An exposed β-strand poses an awkward chemical problem. Its backbone offers hydrogen bonds, but a partner has to come very close to make them, while also accommodating the greasy and charged side chains nearby. That was the problem on our target, a KTSC domain-containing protein from Thermomonosporaceae.

Here is the target sequence: MVLTPISSSHLLAAGYDSTTRTLSVQFKGGEIYQYFEVPGSIYEEMVRAQPHPWSAVNRTLRAGYAYRRLS

And here is the starting binder, a nanobody: QVQLVESGGGSVQAGGSLRLSCAASGRTSSIKYMAWFRQAPGKERENVAVIRVKSGGAYYAESVKGRFTISRDNAKNTVYLQMNSLKPEDTAVYYCAARVLGYGDFTNPRQYQYWGQGTQVTVSS

Folding the sequences together gives this model.
Amino acid sequence: MVLTPISSSHLLAAGYDSTTRTLSVQFKGGEIYQYFEVPGSIYEEMVRAQPHPWSAVNRTLRAGYAYRRLS
Amino acid sequence: QVQLVESGGGSVQAGGSLRLSCAASGRTSSIKYMAWFRQAPGKERENVAVIRVKSGGAYYAESVKGRFTISRDNAKNTVYLQMNSLKPEDTAVYYCAARVLGYGDFTNPRQYQYWGQGTQVTVSS
Repeated sequence: MVLTPISSSHLLAAGYDSTTRTLSVQFKGGEIYQYFEVPGSIYEEMVRAQPHPWSAVNRTLRAGYAYRRLS
Repeated sequence: QVQLVESGGGSVQAGGSLRLSCAASGRTSSIKYMAWFRQAPGKERENVAVIRVKSGGAYYAESVKGRFTISRDNAKNTVYLQMNSLKPEDTAVYYCAARVLGYGDFTNPRQYQYWGQGTQVTVSS
């Protein structure tokens, strides 16, 4: 799992693994969440939406994809 | 409407292996995920592994990754947990669970609708 710093008021970092189709996000509080079976286009939308990447995708992720808190 | 029956628990020495089975019966067509949870005395029930019924995609807790494998026999509606390189800290009651939601936190036991009775796994040093 590779996390890259991202410009955001909510996130410290995010990453996407295209092999497993897994989107990972790290919040400012340190907690990490993984979203599964996520199209790469959602991660591309996050990156394009800086400095507001979480606002761009959070509703879609929570309503449509299974996830877990890693830490 | 759905019944889950675990089997295969027991006692082994550290480093040993066990294979748990969970047979699902009843109205199983609504199940999206099946999972194993475990609960040691004095601890909260924690997710061990999850399998997505449709695709077979598998997910593991960090504490068991590389040692445990979840798998499914589609024809029998049966899920397995192969547990290798067992450690004393793996000692717990293991529960099979089934989830009808296709989204949300699949490690949260409160989001699972059906549960088995549990099977004891004891790992001695």

Numbering runs sequentially along each chain, not by an antibody scheme. All structures and outcomes here were computed, with each verdict coming from a score of the predicted interface and none from an assay.

In the starting model, the binder's CDR3 loop ran along target residues Ala63 to Arg68, making backbone hydrogen bonds with Tyr65 and Tyr67. Its CDR2 loop met the target's Phe36 and Glu37, the latter through a salt bridge from binder Arg52. We'll compare each mutant with the baseline, meaning the best design up to that point.

## Mutant 1: Y33F, D105E, F106Y

We begin with three conservative substitutions. Binder Tyr33 had touched target Ala66, binder Asp105 lay against target Tyr67, and binder Phe106 sat among the target's Phe36, Ala66 and Arg68. The mutant was far inferior by the score. No reliable pose emerged, and the damage could not be assigned to any one change.

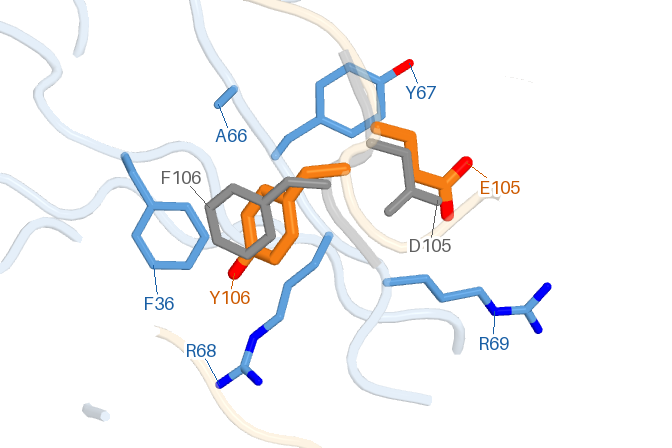
F106Y and D105E near target Phe36 and Ala66 to Arg69, with old side chains gray, new ones orange and target residues blue. These views use one predicted model apiece and draw its polar contacts as dashes; some don't hold up in repeat predictions, and the text doesn't count them.

## Mutant 2: F106W

Besides its side-chain packing, Phe106 made a backbone hydrogen bond with target Tyr67. Tryptophan here proved inferior by the score. The binder could not be placed with confidence, perhaps because the double ring needed more room than the site offered.

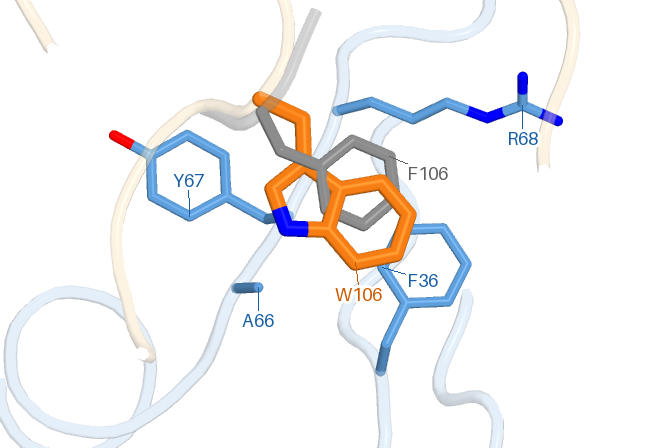
F106W beside target Phe36, Ala66, Tyr67 and Arg68.

## Mutant 3: T107Y

One step along CDR3, Thr107 rested against target Arg68. Tyrosine in its place gave an inferior design. Aromatic rings can stack on arginine, but no dependable complex was predicted, and bulk may have been the obstacle.

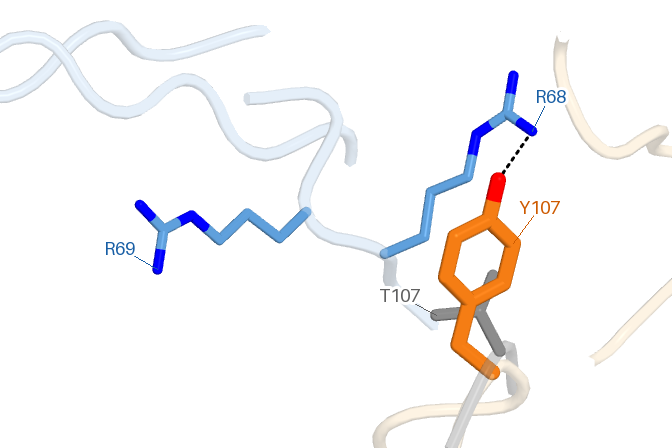
T107Y with target Arg68 and Arg69.

## Mutant 4: G104A

Now consider Gly104 in CDR3, whose backbone hydrogen-bonded to the backbones of target Tyr65 and Tyr67. Alanine added one methyl group. By the score, the result was far inferior, and the pose became uncertain. Glycine permits a close approach and unusual backbone angles, and the pairing probably needed one or both.

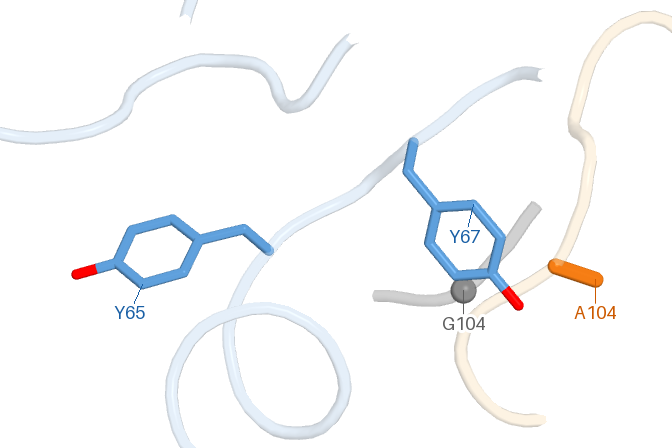
G104A next to target Tyr65 and Tyr67.

## Mutant 5: G104M

The same backbone-pairing glycine became methionine, which is long and flexible. This mutant was also far inferior, with no trustworthy pose. Flexibility farther out presumably could not help if the first side-chain carbon was already in the way.

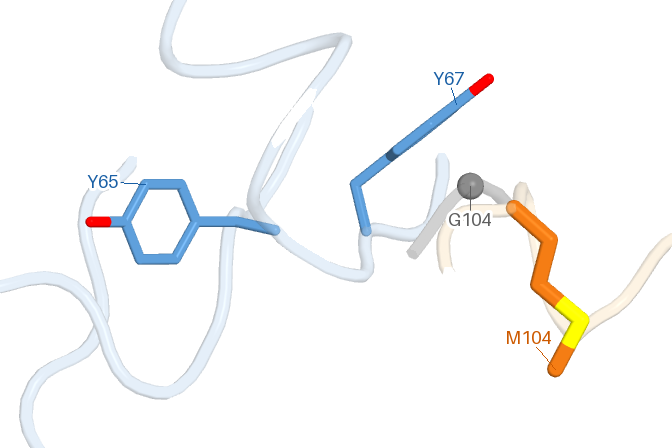
G104M with target Tyr65 and Tyr67.

## Mutant 6: G104L

Leucine then put a branched hydrophobic group at position 104, by the two target tyrosines. Again the score judged it far inferior, and the binding mode was unresolved. Three different side chains had failed alike, suggesting that this position needed to have none.

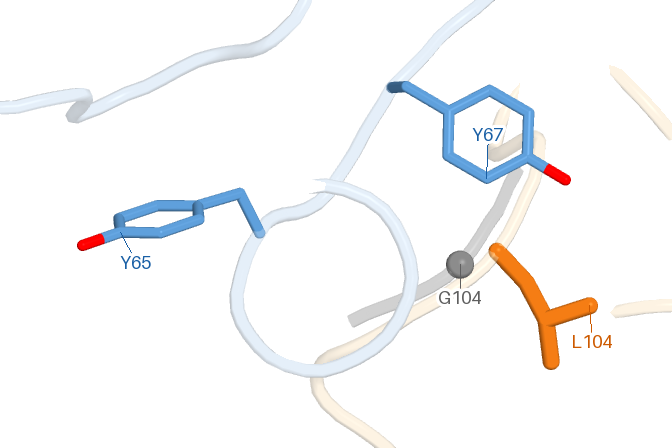
G104L alongside target Tyr65 and Tyr67.

## Mutant 7: D105L

Asp105 in CDR3 leaned on target Tyr67, and leucine offered a roughly similar shape without the charge. It came out inferior by the score. There was no convincing pose to inspect, though a polar residue may have better suited the loop's shape or its exposure to water.

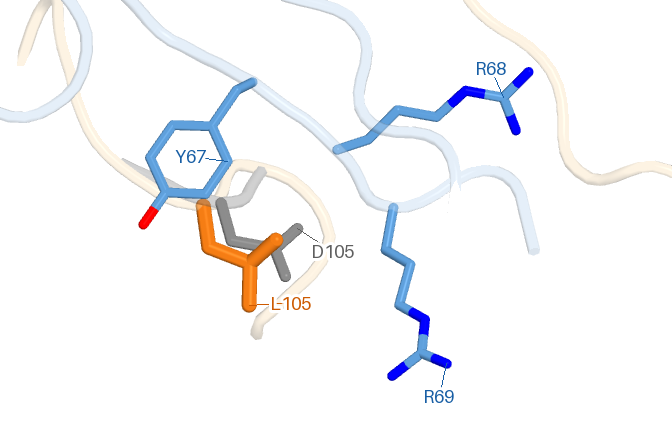
D105L near target Tyr67, Arg68 and Arg69.

## Mutant 8: G57N

Let's move to CDR2, where Gly57 had no consistent contact with the target. With asparagine there, the design was superior by the score. The new residue hydrogen-bonded to target Glu37. An amide is a natural donor to a carboxylate, so that bond was the likely source of the gain. G57N entered the baseline.

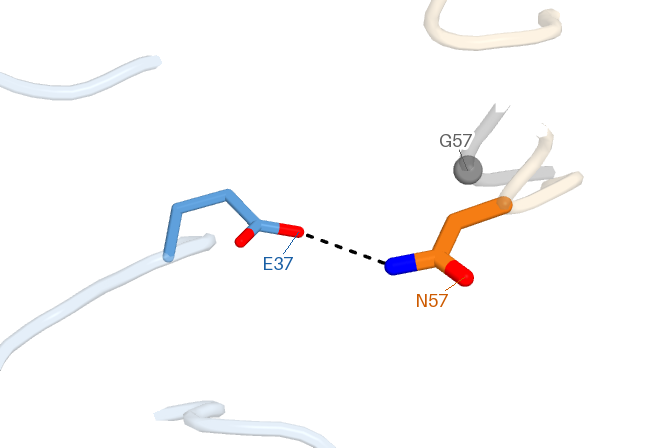
G57N and target Glu37.

## Mutant 9: F106Y

This substitution added a hydroxyl to the binder ring that sat among target Phe36, Ala66 and Arg68. The mutant was far inferior to the new baseline. Confidence in the pose disappeared, plausibly because the hydroxyl was crowded or buried without a partner. As with tryptophan, enlarging this side chain had gone badly.

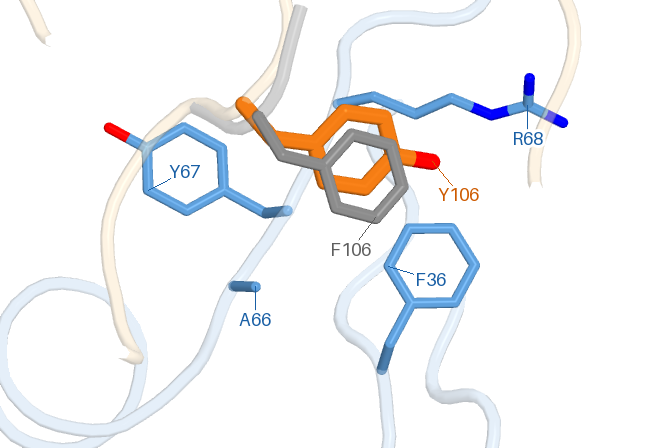
F106Y among target Phe36, Ala66, Tyr67 and Arg68.

## Mutant 10: R52L

In the baseline, Arg52 of CDR2 still lay against target Glu37, though its original salt bridge was no longer evident. Leucine removed the positive charge, and the score rated the mutant superior.

Leu52 kept the packing, binder Ser55 gained a hydrogen bond to target Glu37, and binder Tyr33 lost touch with target Ala66. The shorter side chain may have let CDR2 settle around the glutamate with its neutral donors. R52L was carried forward.

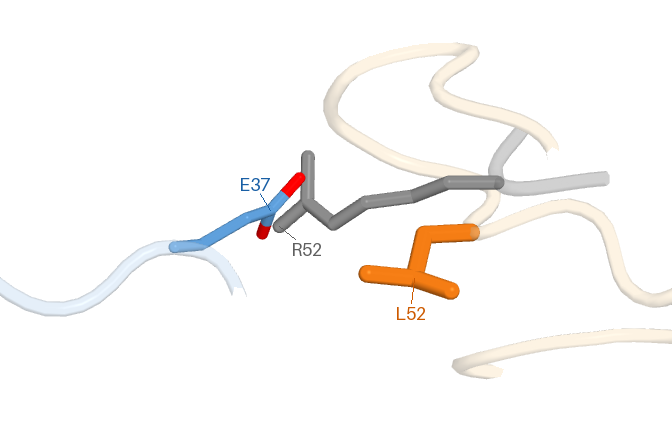
R52L beside target Glu37.

## Mutant 11: Y33L, Y103F

Tyr33 in CDR1 now had no steady partner, while Tyr103 in CDR3 covered target Ala63, Gly64 and Tyr65. Changing them to leucine and phenylalanine produced a superior design, and both substitutions joined the baseline. Phe103 covered the same patch, and Leu33 made no lasting contact, so the contacts did not explain the gain.

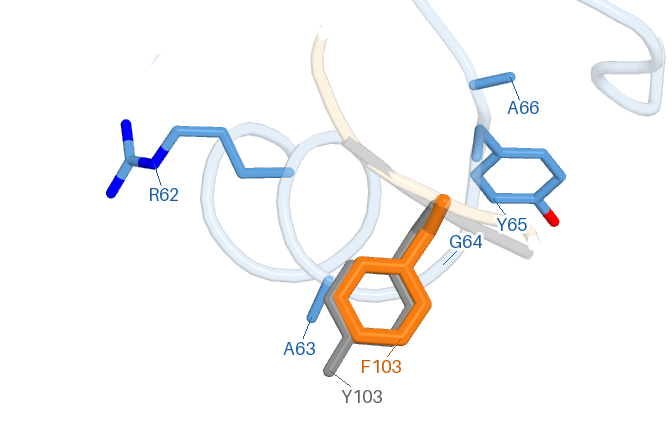
Y103F against target residues Arg62 to Ala66.

## Mutant 12: F103Y, F106I

Here Phe103, on target Ala63 to Tyr65, returned to tyrosine, and Phe106, on target Phe36, Ala66 and Arg68, became isoleucine. The score was essentially unchanged, and the baseline stayed. Both positions kept their contacts, including the backbone bond to target Tyr67. Apparently position 106 could do without a ring if its side chain was compact and hydrophobic.

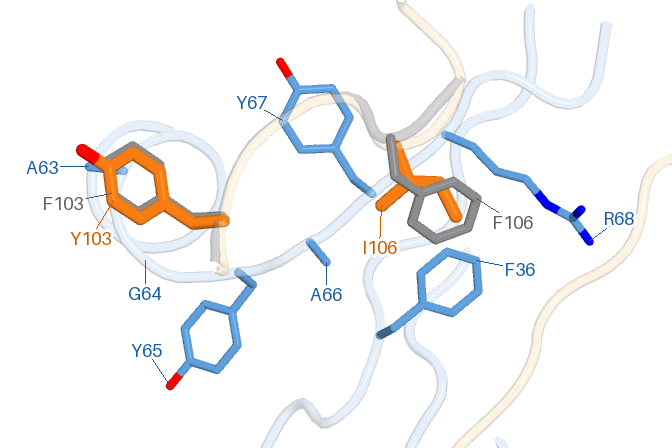
F103Y and F106I with target Phe36 and Ala63 to Arg68.

## Mutant 13: T107D

What about a negative charge in place of Thr107, which touched target Arg68? By the score, aspartate was inferior. Yet it kept the packing and formed a salt bridge with that arginine, which also gained a hydrogen bond from the binder's framework Asn47. These contacts did not account for the loss, though the cost of stripping water from the charges might.

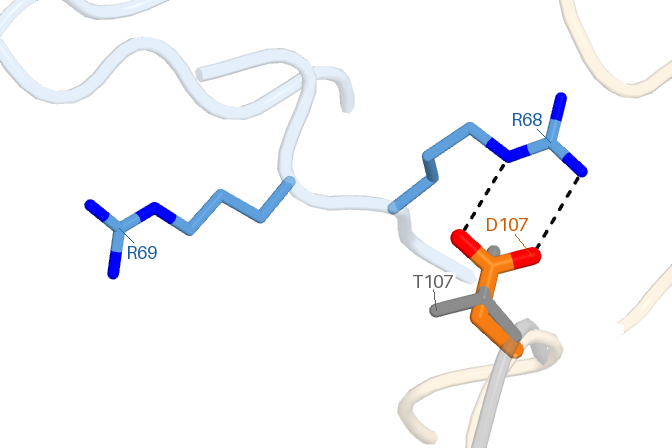
T107D near target Arg68 and Arg69.

## Mutant 14: N57G, F106I

Asn57, hydrogen-bonded to target Glu37, reverted to glycine, while isoleucine replaced Phe106 against target Phe36, Ala66 and Arg68. The pair was inferior to the baseline. Ile106 preserved its position's contacts, whereas Gly57 only grazed the glutamate. The missing hydrogen bond was the likelier cause, consistent with the earlier gain from G57N alone.

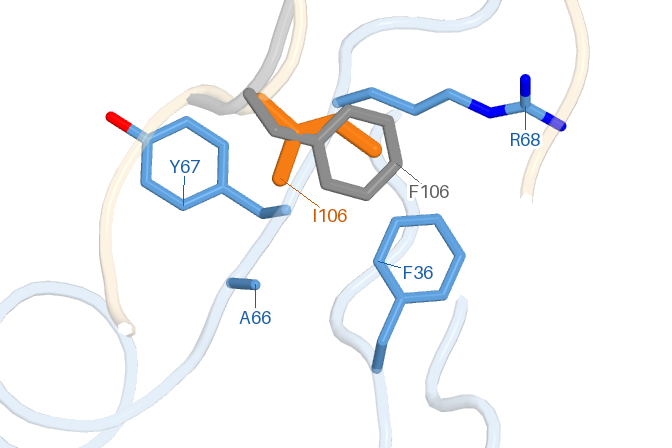
F106I amid target Phe36, Ala66, Tyr67 and Arg68.

## Mutant 15: L52P, T107V

Leu52, against target Glu37, became proline, and Thr107, against target Arg68, became valine. This combination scored as far inferior and yielded no credible pose. Proline restricts the backbone and may have distorted CDR2, but its effect could not be separated from the loss of threonine's hydroxyl.

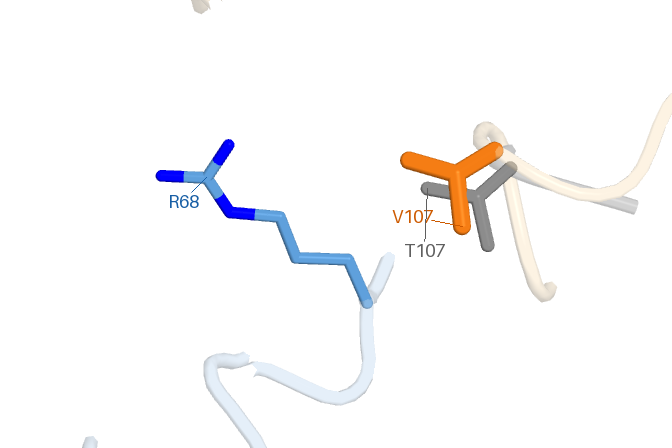
T107V beside target Arg68.

## Mutant 16: F103Y

This time the only change was a hydroxyl on Phe103, over target Ala63, Gly64 and Tyr65. The mutant was level with the baseline and was not kept. Its ring touched the same residues, so either aromatic seemed to serve. That pointed back to Y33L as the probable, indirect source of the gain in mutant 11.

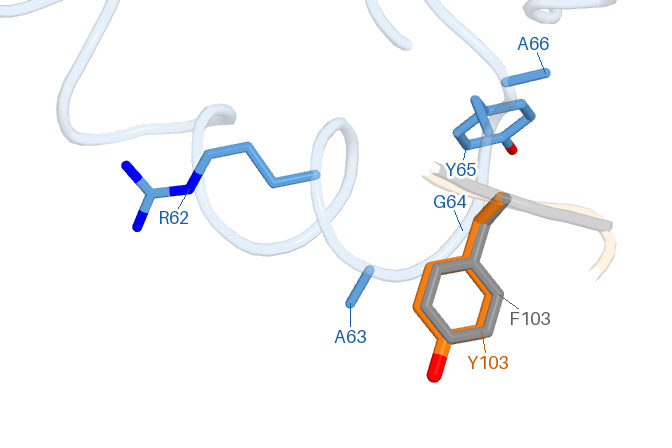
F103Y over target residues Arg62 to Ala66.

## Mutant 17: L52K, G102E

Lysine replaced Leu52 beside target Glu37, and glutamate replaced Gly102, a CDR3 residue that only brushed target Tyr65 and Ala66. The outcome was far inferior by the score, with no well-defined complex. Lysine may have undone the benefit of leucine, or glutamate may have strained CDR3, but neither was tested alone.

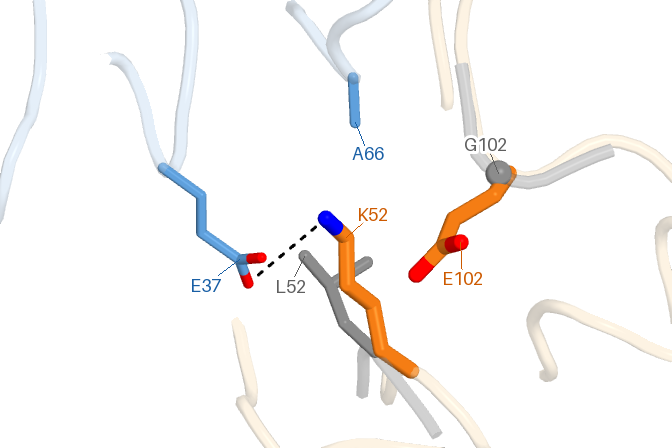
L52K and G102E with target Glu37 and Ala66.

## Mutant 18: F103Y, F106I, T107D

Three familiar CDR3 substitutions came together. Phe103 had covered target Ala63 to Tyr65, Phe106 had met target Phe36, Ala66 and Arg68, and Thr107 had touched that same arginine. The mutant was superior by the score and became the baseline.

Tyr103 held its patch. Ile106 lost target Ala66 but kept its other contacts, while Asp107 formed a salt bridge and binder Asn47 a hydrogen bond with target Arg68. Recall that the first two substitutions had been neutral together, and the third unfavorable alone. Perhaps the smaller isoleucine let the charged pair adopt a better geometry.

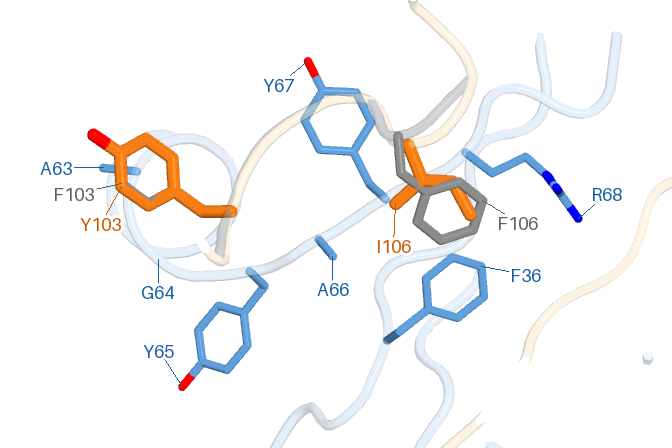
F103Y and F106I near target Phe36 and Ala63 to Arg68.

## The resulting design and its lessons

That last mutant was the best overall, far superior to the start by the score, with a confidently predicted interface. It carried Y33L, R52L, G57N, F106I and T107D.

Here is its sequence: QVQLVESGGGSVQAGGSLRLSCAASGRTSSIKLMAWFRQAPGKERENVAVILVKSGNAYYAESVKGRFTISRDNAKNTVYLQMNSLKPEDTAVYYCAARVLGYGDIDNPRQYQYWGQGTQVTVSS

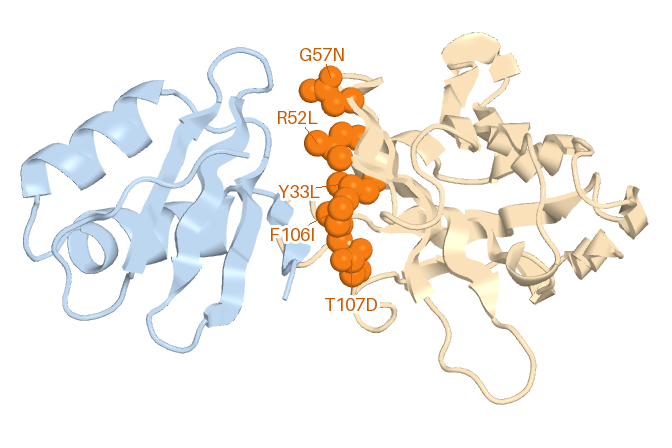
The whole final complex, with the target pale blue, the binder pale orange and side chains that differ from the start as orange spheres.

So what did this target want? The predictions favored backbone pairing from binder positions 104 and 106 to target Tyr65 and Tyr67, with glycine at 104. Around that core, they favored either phenylalanine or tyrosine at 103, aspartate over leucine at 105, and phenylalanine or isoleucine at 106, against target Phe36 and Arg68. Aspartate at 107 paired with that arginine, but helped only in the company of Tyr103 and Ile106.

At target Glu37, the models preferred neutral partners: leucine at binder position 52 for packing, and Ser55 and Asn57 for hydrogen bonds. Binder Leu33 seemed to help without direct contact. Binder Tyr59 on target Phe36, and the backbone of binder Tyr60 on target Arg68, were present at both start and finish but were never varied.

The predictions argued against any side chain at 104, tyrosine or tryptophan at 106, and tyrosine at 107. Proline or lysine at 52, glutamate at 102 and valine at 107 remained suspect, having fared badly only in combinations.